The target is a DsrE family protein from Emticicia. The site is a largely helical surface flanked by loops, and the binder, a 64-residue minibinder, meets it mainly with its second helix.

Target sequence: MKTFIQIFAIACGMMLMTFSNSYAQGKTHKLLIDLNSADTTDQATVLRQIRNLWREMPDTKVEVLIHGPAVAAIKKDTSPFAVQIEKLQKDGVVFAVCRNTMKRYKLTEADMLPTASFVPSAIAETVLKQEEGWSYQKAGH

Starting binder: QSIPELKEKLMALLQREKDLKAEKEANKGDKKRADEIQHEIMNTEIDIAGTKGNLKEAIKKAAQ

Modelled complex:
Amino acid sequence: MKTFIQIFAIACGMMLMTFSNSYAQGKTHKLLIDLNSADTTDQATVLRQIRNLWREMPDTKVEVLIHGPAVAAIKKDTSPFAVQIEKLQKDGVVFAVCRNTMKRYKLTEADMLPTASFVPSAIAETVLKQEEGWSYQKAGH
Amino acid sequence: QSIPELKEKLMALLQREKDLKAEKEANKGDKKRADEIQHEIMNTEIDIAGTKGNLKEAIKKAAQ
């Protein structure tokens, strides 16, 4: 009798802990930032805003979708932000570069910072991420 | 922005970074305050990099 009651109480306690943990995780925030600006001040604003966002919402998942003339921000030879991008990527930011942009500019993966990830199409990525429940922000002016 | 406007902005950001570094040193005994100041230093460094990028491009364009 006592042993059975003890085992039941432990199982109920573990169930409540898992429910509380699952409930807290149901509020995971996800942000897709659409970056298509050649203006390095616009690009800097994106990086700064991620840092400010994490002060308010520290567990937010962030992807920066880089396409069009913004590709210069993540090229080895032109990026003014190599150090900052490396740090943010280590902290969990995905820097996703559009392969269609790379084809247009005749660039390869070897031309990008090693922190870059790649997606086939920027417009398709915006569709996929929004269908997955990511918030969307168009960056720049 | 024009080259003079970008230079003015860059000089202001560099001064802000210098002032923040001095403020962090003055607050080194307050870990929470020093962390807040370090956050602003890193954001200022990001803005410096962005302003330098636009300035380099504006200078390059003017030389063409």

Every structure and outcome here comes from prediction, with no affinity measured. Each variant is built on and compared with the incumbent, the best design so far. Mutations are always in the binder.

## Variant 1: E40S, N43G, G53N

Binder N43 packs against target R48 and hydrogen-bonds to R51 and N52, while E40 and G53 only graze target R55 and T40, respectively. Are these mutations positive, negative or null for affinity?

Result: Negative, most likely. N53 reaches target P80, but S40 makes no steady contact, G43 forfeits the asparagine's hydrogen bonds, and binder H39 and G50 lose bonds too. No single mutation can be blamed.

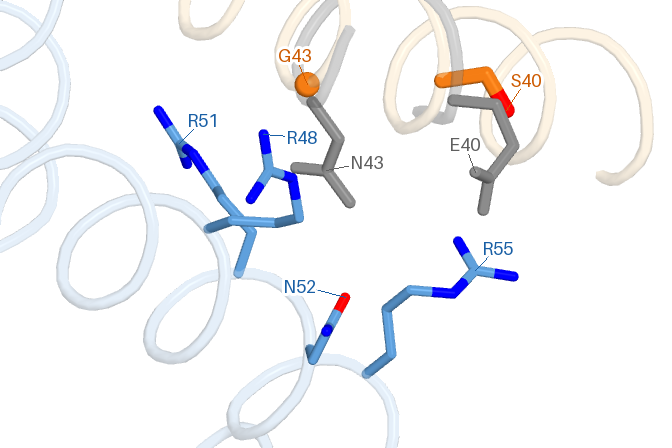
N43G and E40S near target R48, R51, N52 and R55, with old side chains gray, new ones orange and target residues blue. Here and below, any dashes link polar atoms that lie close in one sampled model; the description keeps to bonds found in a majority of the models.

## Variant 2: M42E

Binder M42 rests against target R51. Does the M42E variant retain less affinity than the incumbent?

Result: No, it is predicted to hold more. Glutamate keeps the packing and adds a salt bridge to R51, which probably explains the gain. M42E is carried forward.

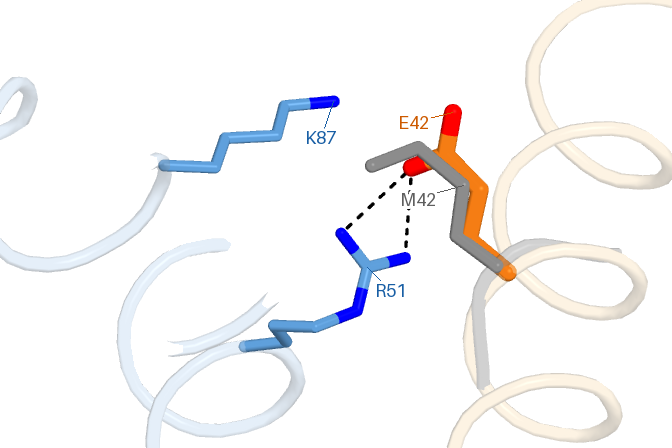
M42E with target R51 and K87.

## Variant 3: E42A, A49L, N54M

Binder E42 pairs with target R51, A49 packs against F81, and N54 hydrogen-bonds to D39, T40 and T41. Would you expect these mutations to help engagement?

Result: No, they should hinder it greatly. The binder shifts pose, putting A42 against target Y105, L49 against A38 and M54 against T78. Removing two polar anchors together may unseat it.

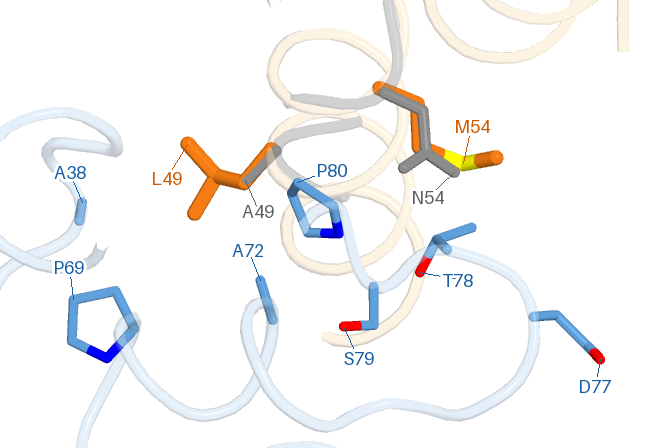
N54M and A49L near target A38, T78 and P80, with the old binder laid onto the new pose.

## Variant 4: H39D

Binder H39 hydrogen-bonds to target R51, N52 and R55 and packs against both arginines. Is there any binding benefit from H39D?

Result: None; it is a large predicted liability. Aspartate keeps only a salt bridge to R55. Its charge suits arginine, but apparently cannot replace the ring's packing and wider hydrogen bonding.

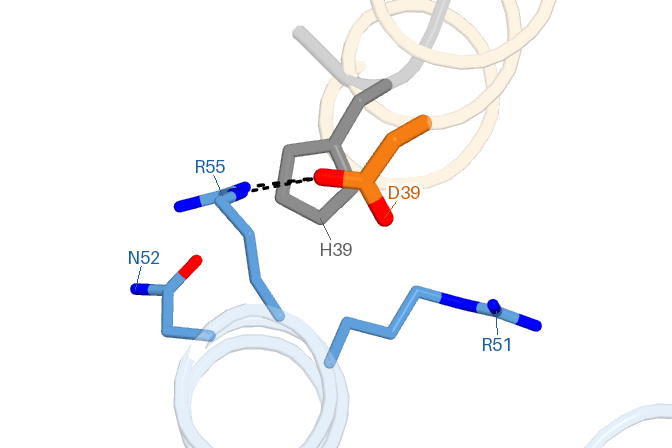
H39D with target R51, N52 and R55.

## Variant 5: T51V

Binder T51 just brushes target T41. Is T51V good or bad for binding?

Result: Good, by prediction. Valine brushes T41 just as lightly, so the contacts do not explain the gain. T51V is carried forward.

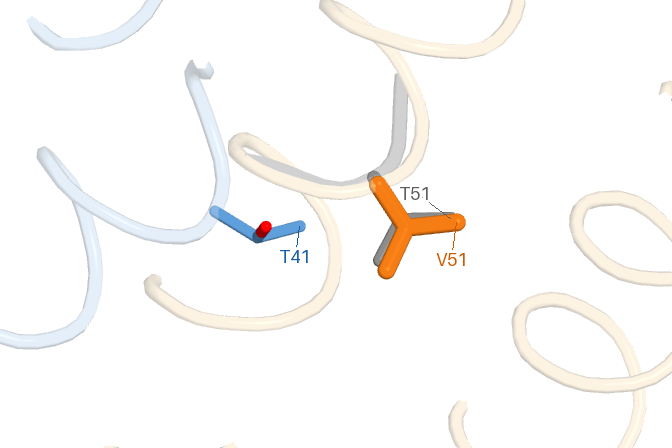
T51V beside target T41.

## Variant 6: G53A

Binder G53 makes glancing contact with target T40. Is G53A deleterious to binding?

Result: Yes, it is predicted to be severely so. Alanine packs against target T40 and P80, but binder N54 loses its packing on T40 and H39 its bond to R55. Even a methyl group may nudge the helix out of place.

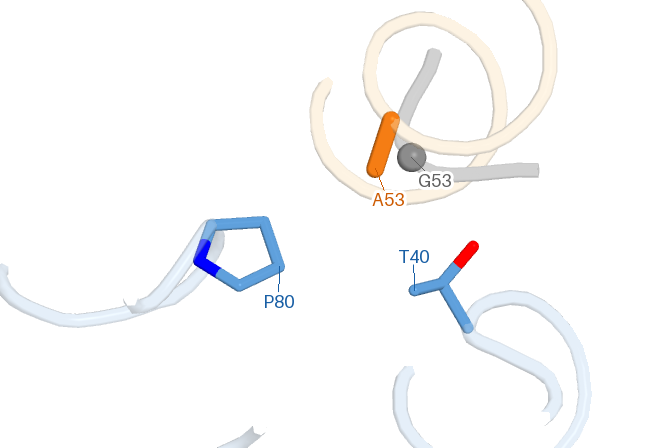
G53A with target T40 and P80.

## Variant 7: N43M

Binder N43 lies against target R48 and bonds to R51 and N52. How does N43M rate for affinity: positive, negative or null?

Result: Negative, most likely. Methionine still packs against R48 but loses both hydrogen-bond partners, and binder H39 and G50 shed bonds as well. Extra packing elsewhere does not seem to compensate.

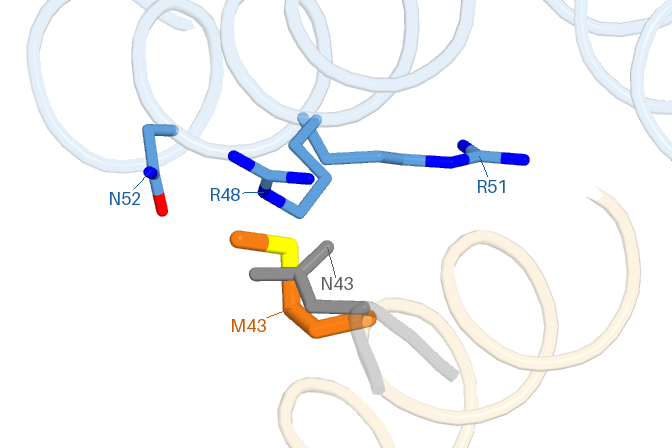
N43M with target R48, R51 and N52.

## Variant 8: I46F

Binder I46 nestles against target A44, L47 and Q84. Does the I46F variant retain less affinity than the incumbent?

Result: Yes, far less is predicted. The ring leaves A44 and spreads onto target R48 and R51, while binder H39 and N43 each lose a bond to R51. Its bulk probably disturbs that polar network.

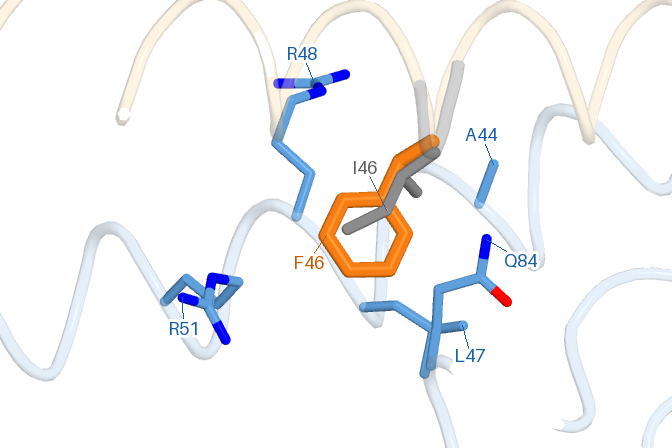
I46F among target A44, L47, R48, R51 and Q84.

## Variant 9: K9Q, N43S, E45Q

Binder K9, on the first helix, skims target T41, and E45 skims Q84. N43 contacts target R48, R51 and N52. Would you expect these mutations to help engagement?

Result: No, they should hinder it badly. Q9 has no steady contact, Q45 still skims Q84, and S43 keeps only the R48 packing. Serine may be too short to hydrogen-bond here, though its effect is not isolated.

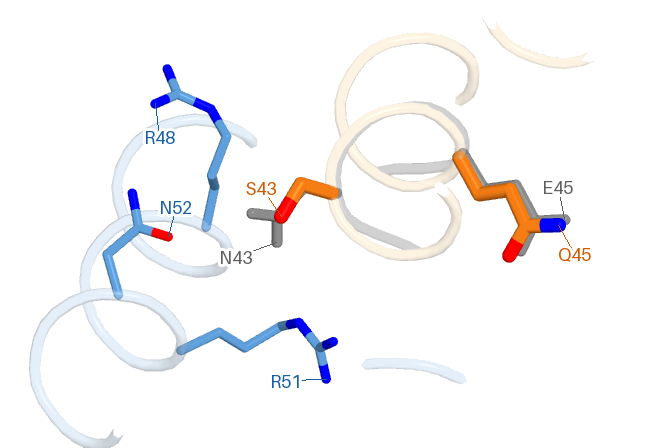
N43S and E45Q, with target R48, R51 and N52.

## Variant 10: D47F, A49S, G50D

Binder D47 forms a salt bridge with target R48, A49 touches F81, and the G50 backbone hydrogen-bonds to T40. Do these mutations bring any binding benefit?

Result: None; they are a major predicted liability. The binder cannot be placed reliably, so its contacts are unknown. Losing the salt bridge and crowding position 50 are both plausible causes.

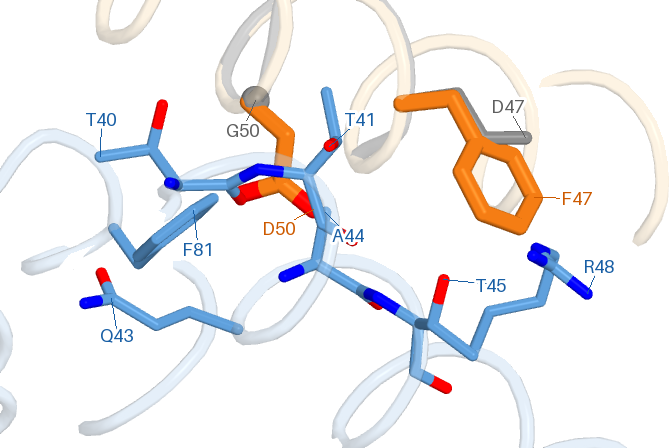
G50D and D47F laid onto the earlier design's pose, near target T40, A44, R48 and F81.

## Variant 11: E45L

Binder E45 has only marginal contact with target Q84. Is E45L good or bad for binding?

Result: Neither, as modelled. Leucine is equally peripheral, suggesting that this position contributes little. The incumbent keeps E45.

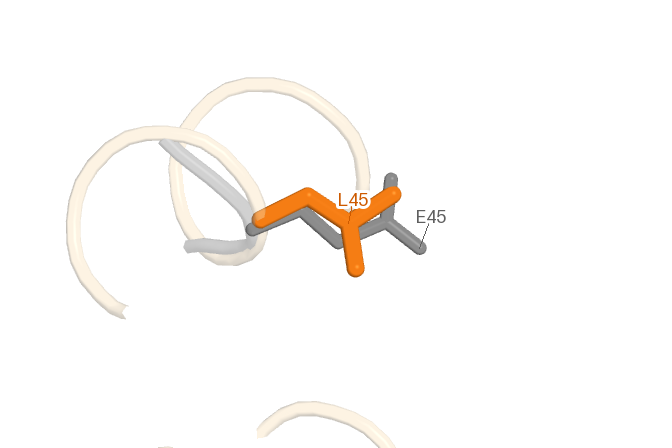
E45L, with no target residue close enough to draw.

## Variant 12: E23Q, A49V, N54Q

Binder E23, on the first helix, has no lasting target contact. A49 packs against target F81, and N54 bonds to D39, T40 and T41. Are these mutations deleterious to binding?

Result: No, they are predicted to be advantageous. V49 covers target P80 as well as F81. Q54 bonds to D39 and T41, packs against both and keeps a backbone bond to T40, while Q23 stays clear. More nonpolar contact with a preserved amide may explain the gain, but credit cannot be divided. All three are carried forward.

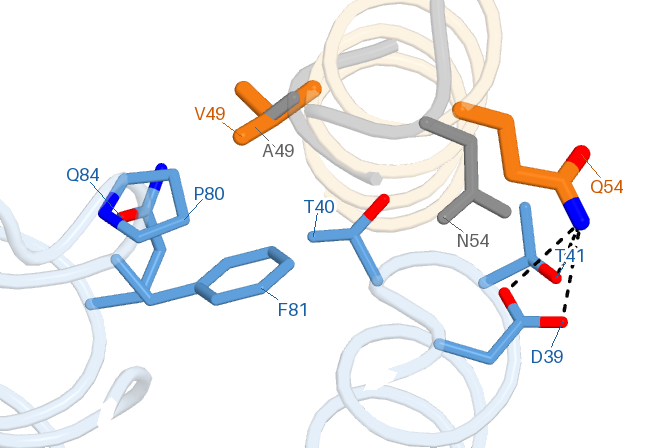
N54Q and A49V with target D39, T40, T41, P80 and F81.

## Variant 13: G50S

The backbone of binder G50 hydrogen-bonds to target T40. How does G50S rate for affinity: positive, negative or null?

Result: Strongly negative, most likely. No dependable binding pose emerges. The helix probably approaches too closely here to admit a side chain, which also fits the variant containing G50D.

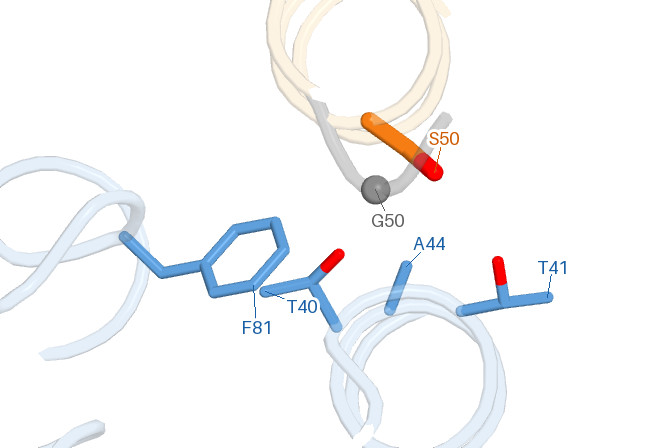
G50S near target T40, T41, A44 and F81.

## Variant 14: I46D

Binder I46 packs against target A44, L47 and Q84. Does the I46D variant retain less affinity than the incumbent?

Result: Yes, much less is expected. Aspartate gains a salt bridge to target R51 but abandons the original packing, and binder H39 loses its bonds to R51. The charge pair seems a poor trade for a snug nonpolar fit.

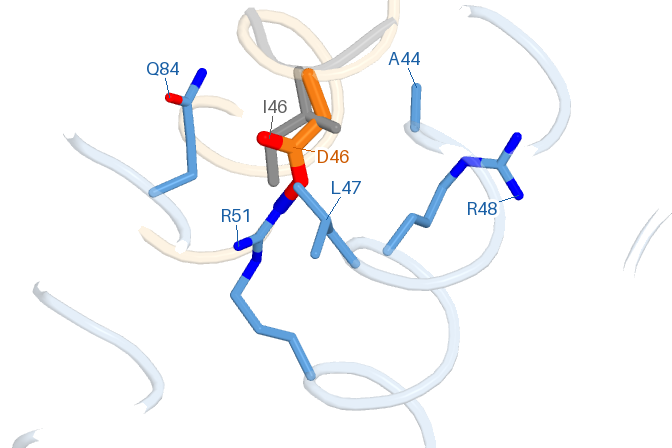
I46D among target A44, L47, R48, R51 and Q84.

## Variant 15: N43Q

Binder N43 touches target R48, and its amide bonds to R51 and N52. Would you expect N43Q to help engagement?

Result: No, it should hinder it. Glutamine bonds to N52 and the R48 backbone but misses R51, which also loses its hydrogen bonds to binder H39 and its salt bridge to E42. The extra methylene probably misplaces the amide.

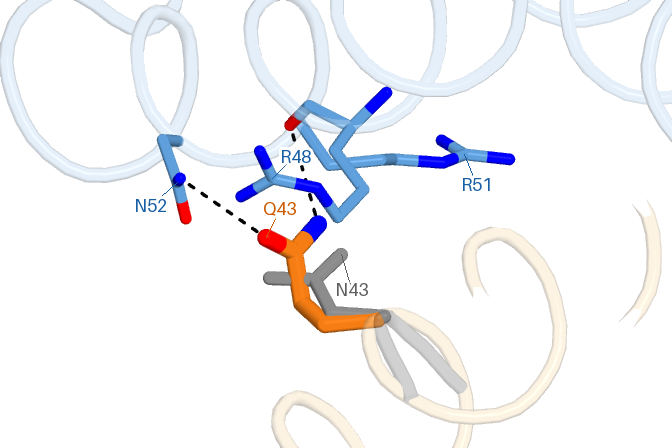
N43Q with target R48, R51 and N52.

## Variant 16: I46E

Binder I46 covers the patch formed by target A44, L47 and Q84. Is there any binding benefit from I46E?

Result: None; it is a serious predicted liability. The binder's placement becomes uncertain. As with aspartate, a charge probably sits poorly on this largely nonpolar patch.

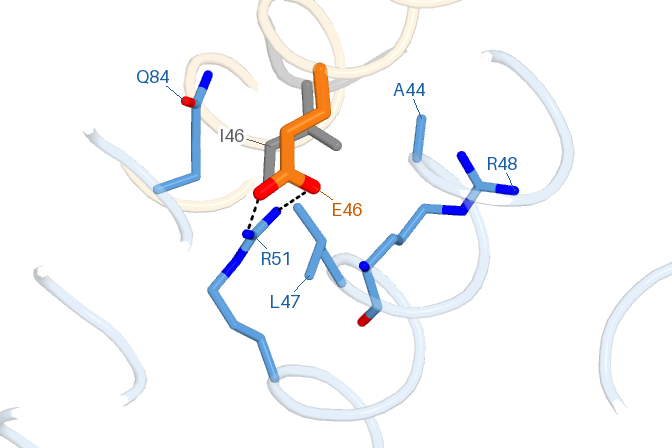
I46E near target A44, L47, R48, R51 and Q84.

## What this target wants

The best design is variant 12, carrying E23Q, M42E, A49V, T51V and N54Q. It is predicted to bind far better than the start, with a confidently modelled interface.

Final binder: QSIPELKEKLMALLQREKDLKAQKEANKGDKKRADEIQHEIENTEIDIVGVKGQLKEAIKKAAQ

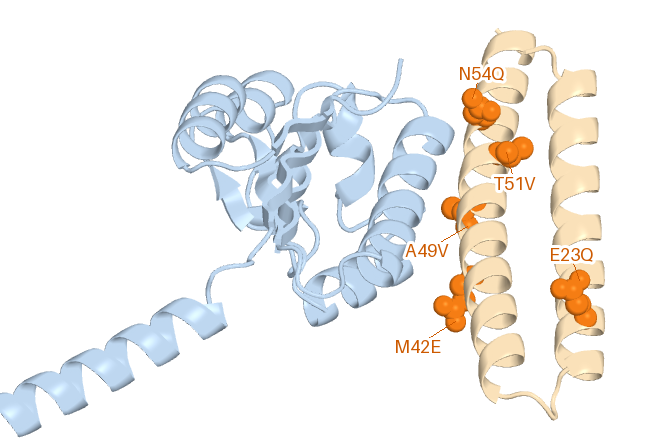
The final complex, with the target pale blue, the binder pale orange and side chains that differ from the start as orange spheres.

The predictions favor a precise polar network around target R51, N52 and R55, supplied by histidine at binder position 39, glutamate at 42 and asparagine at 43. Binder D47 pairs with target R48, though it is never mutated alone. At 46, they favor isoleucine's compact, nonpolar side chain against target A44 and L47.

Farther along the helix, they favor glycine at 50 and 53, where the binder passes target T40, and valine at 51, for unclear reasons. Valine at 49, against target P80 and F81, and glutamine at 54, against D39 and T41, are supported only as part of a group.

The modelled results argue against side chains at those two glycines, an aromatic ring or acid at 46, and any added contact that costs the network around target R51.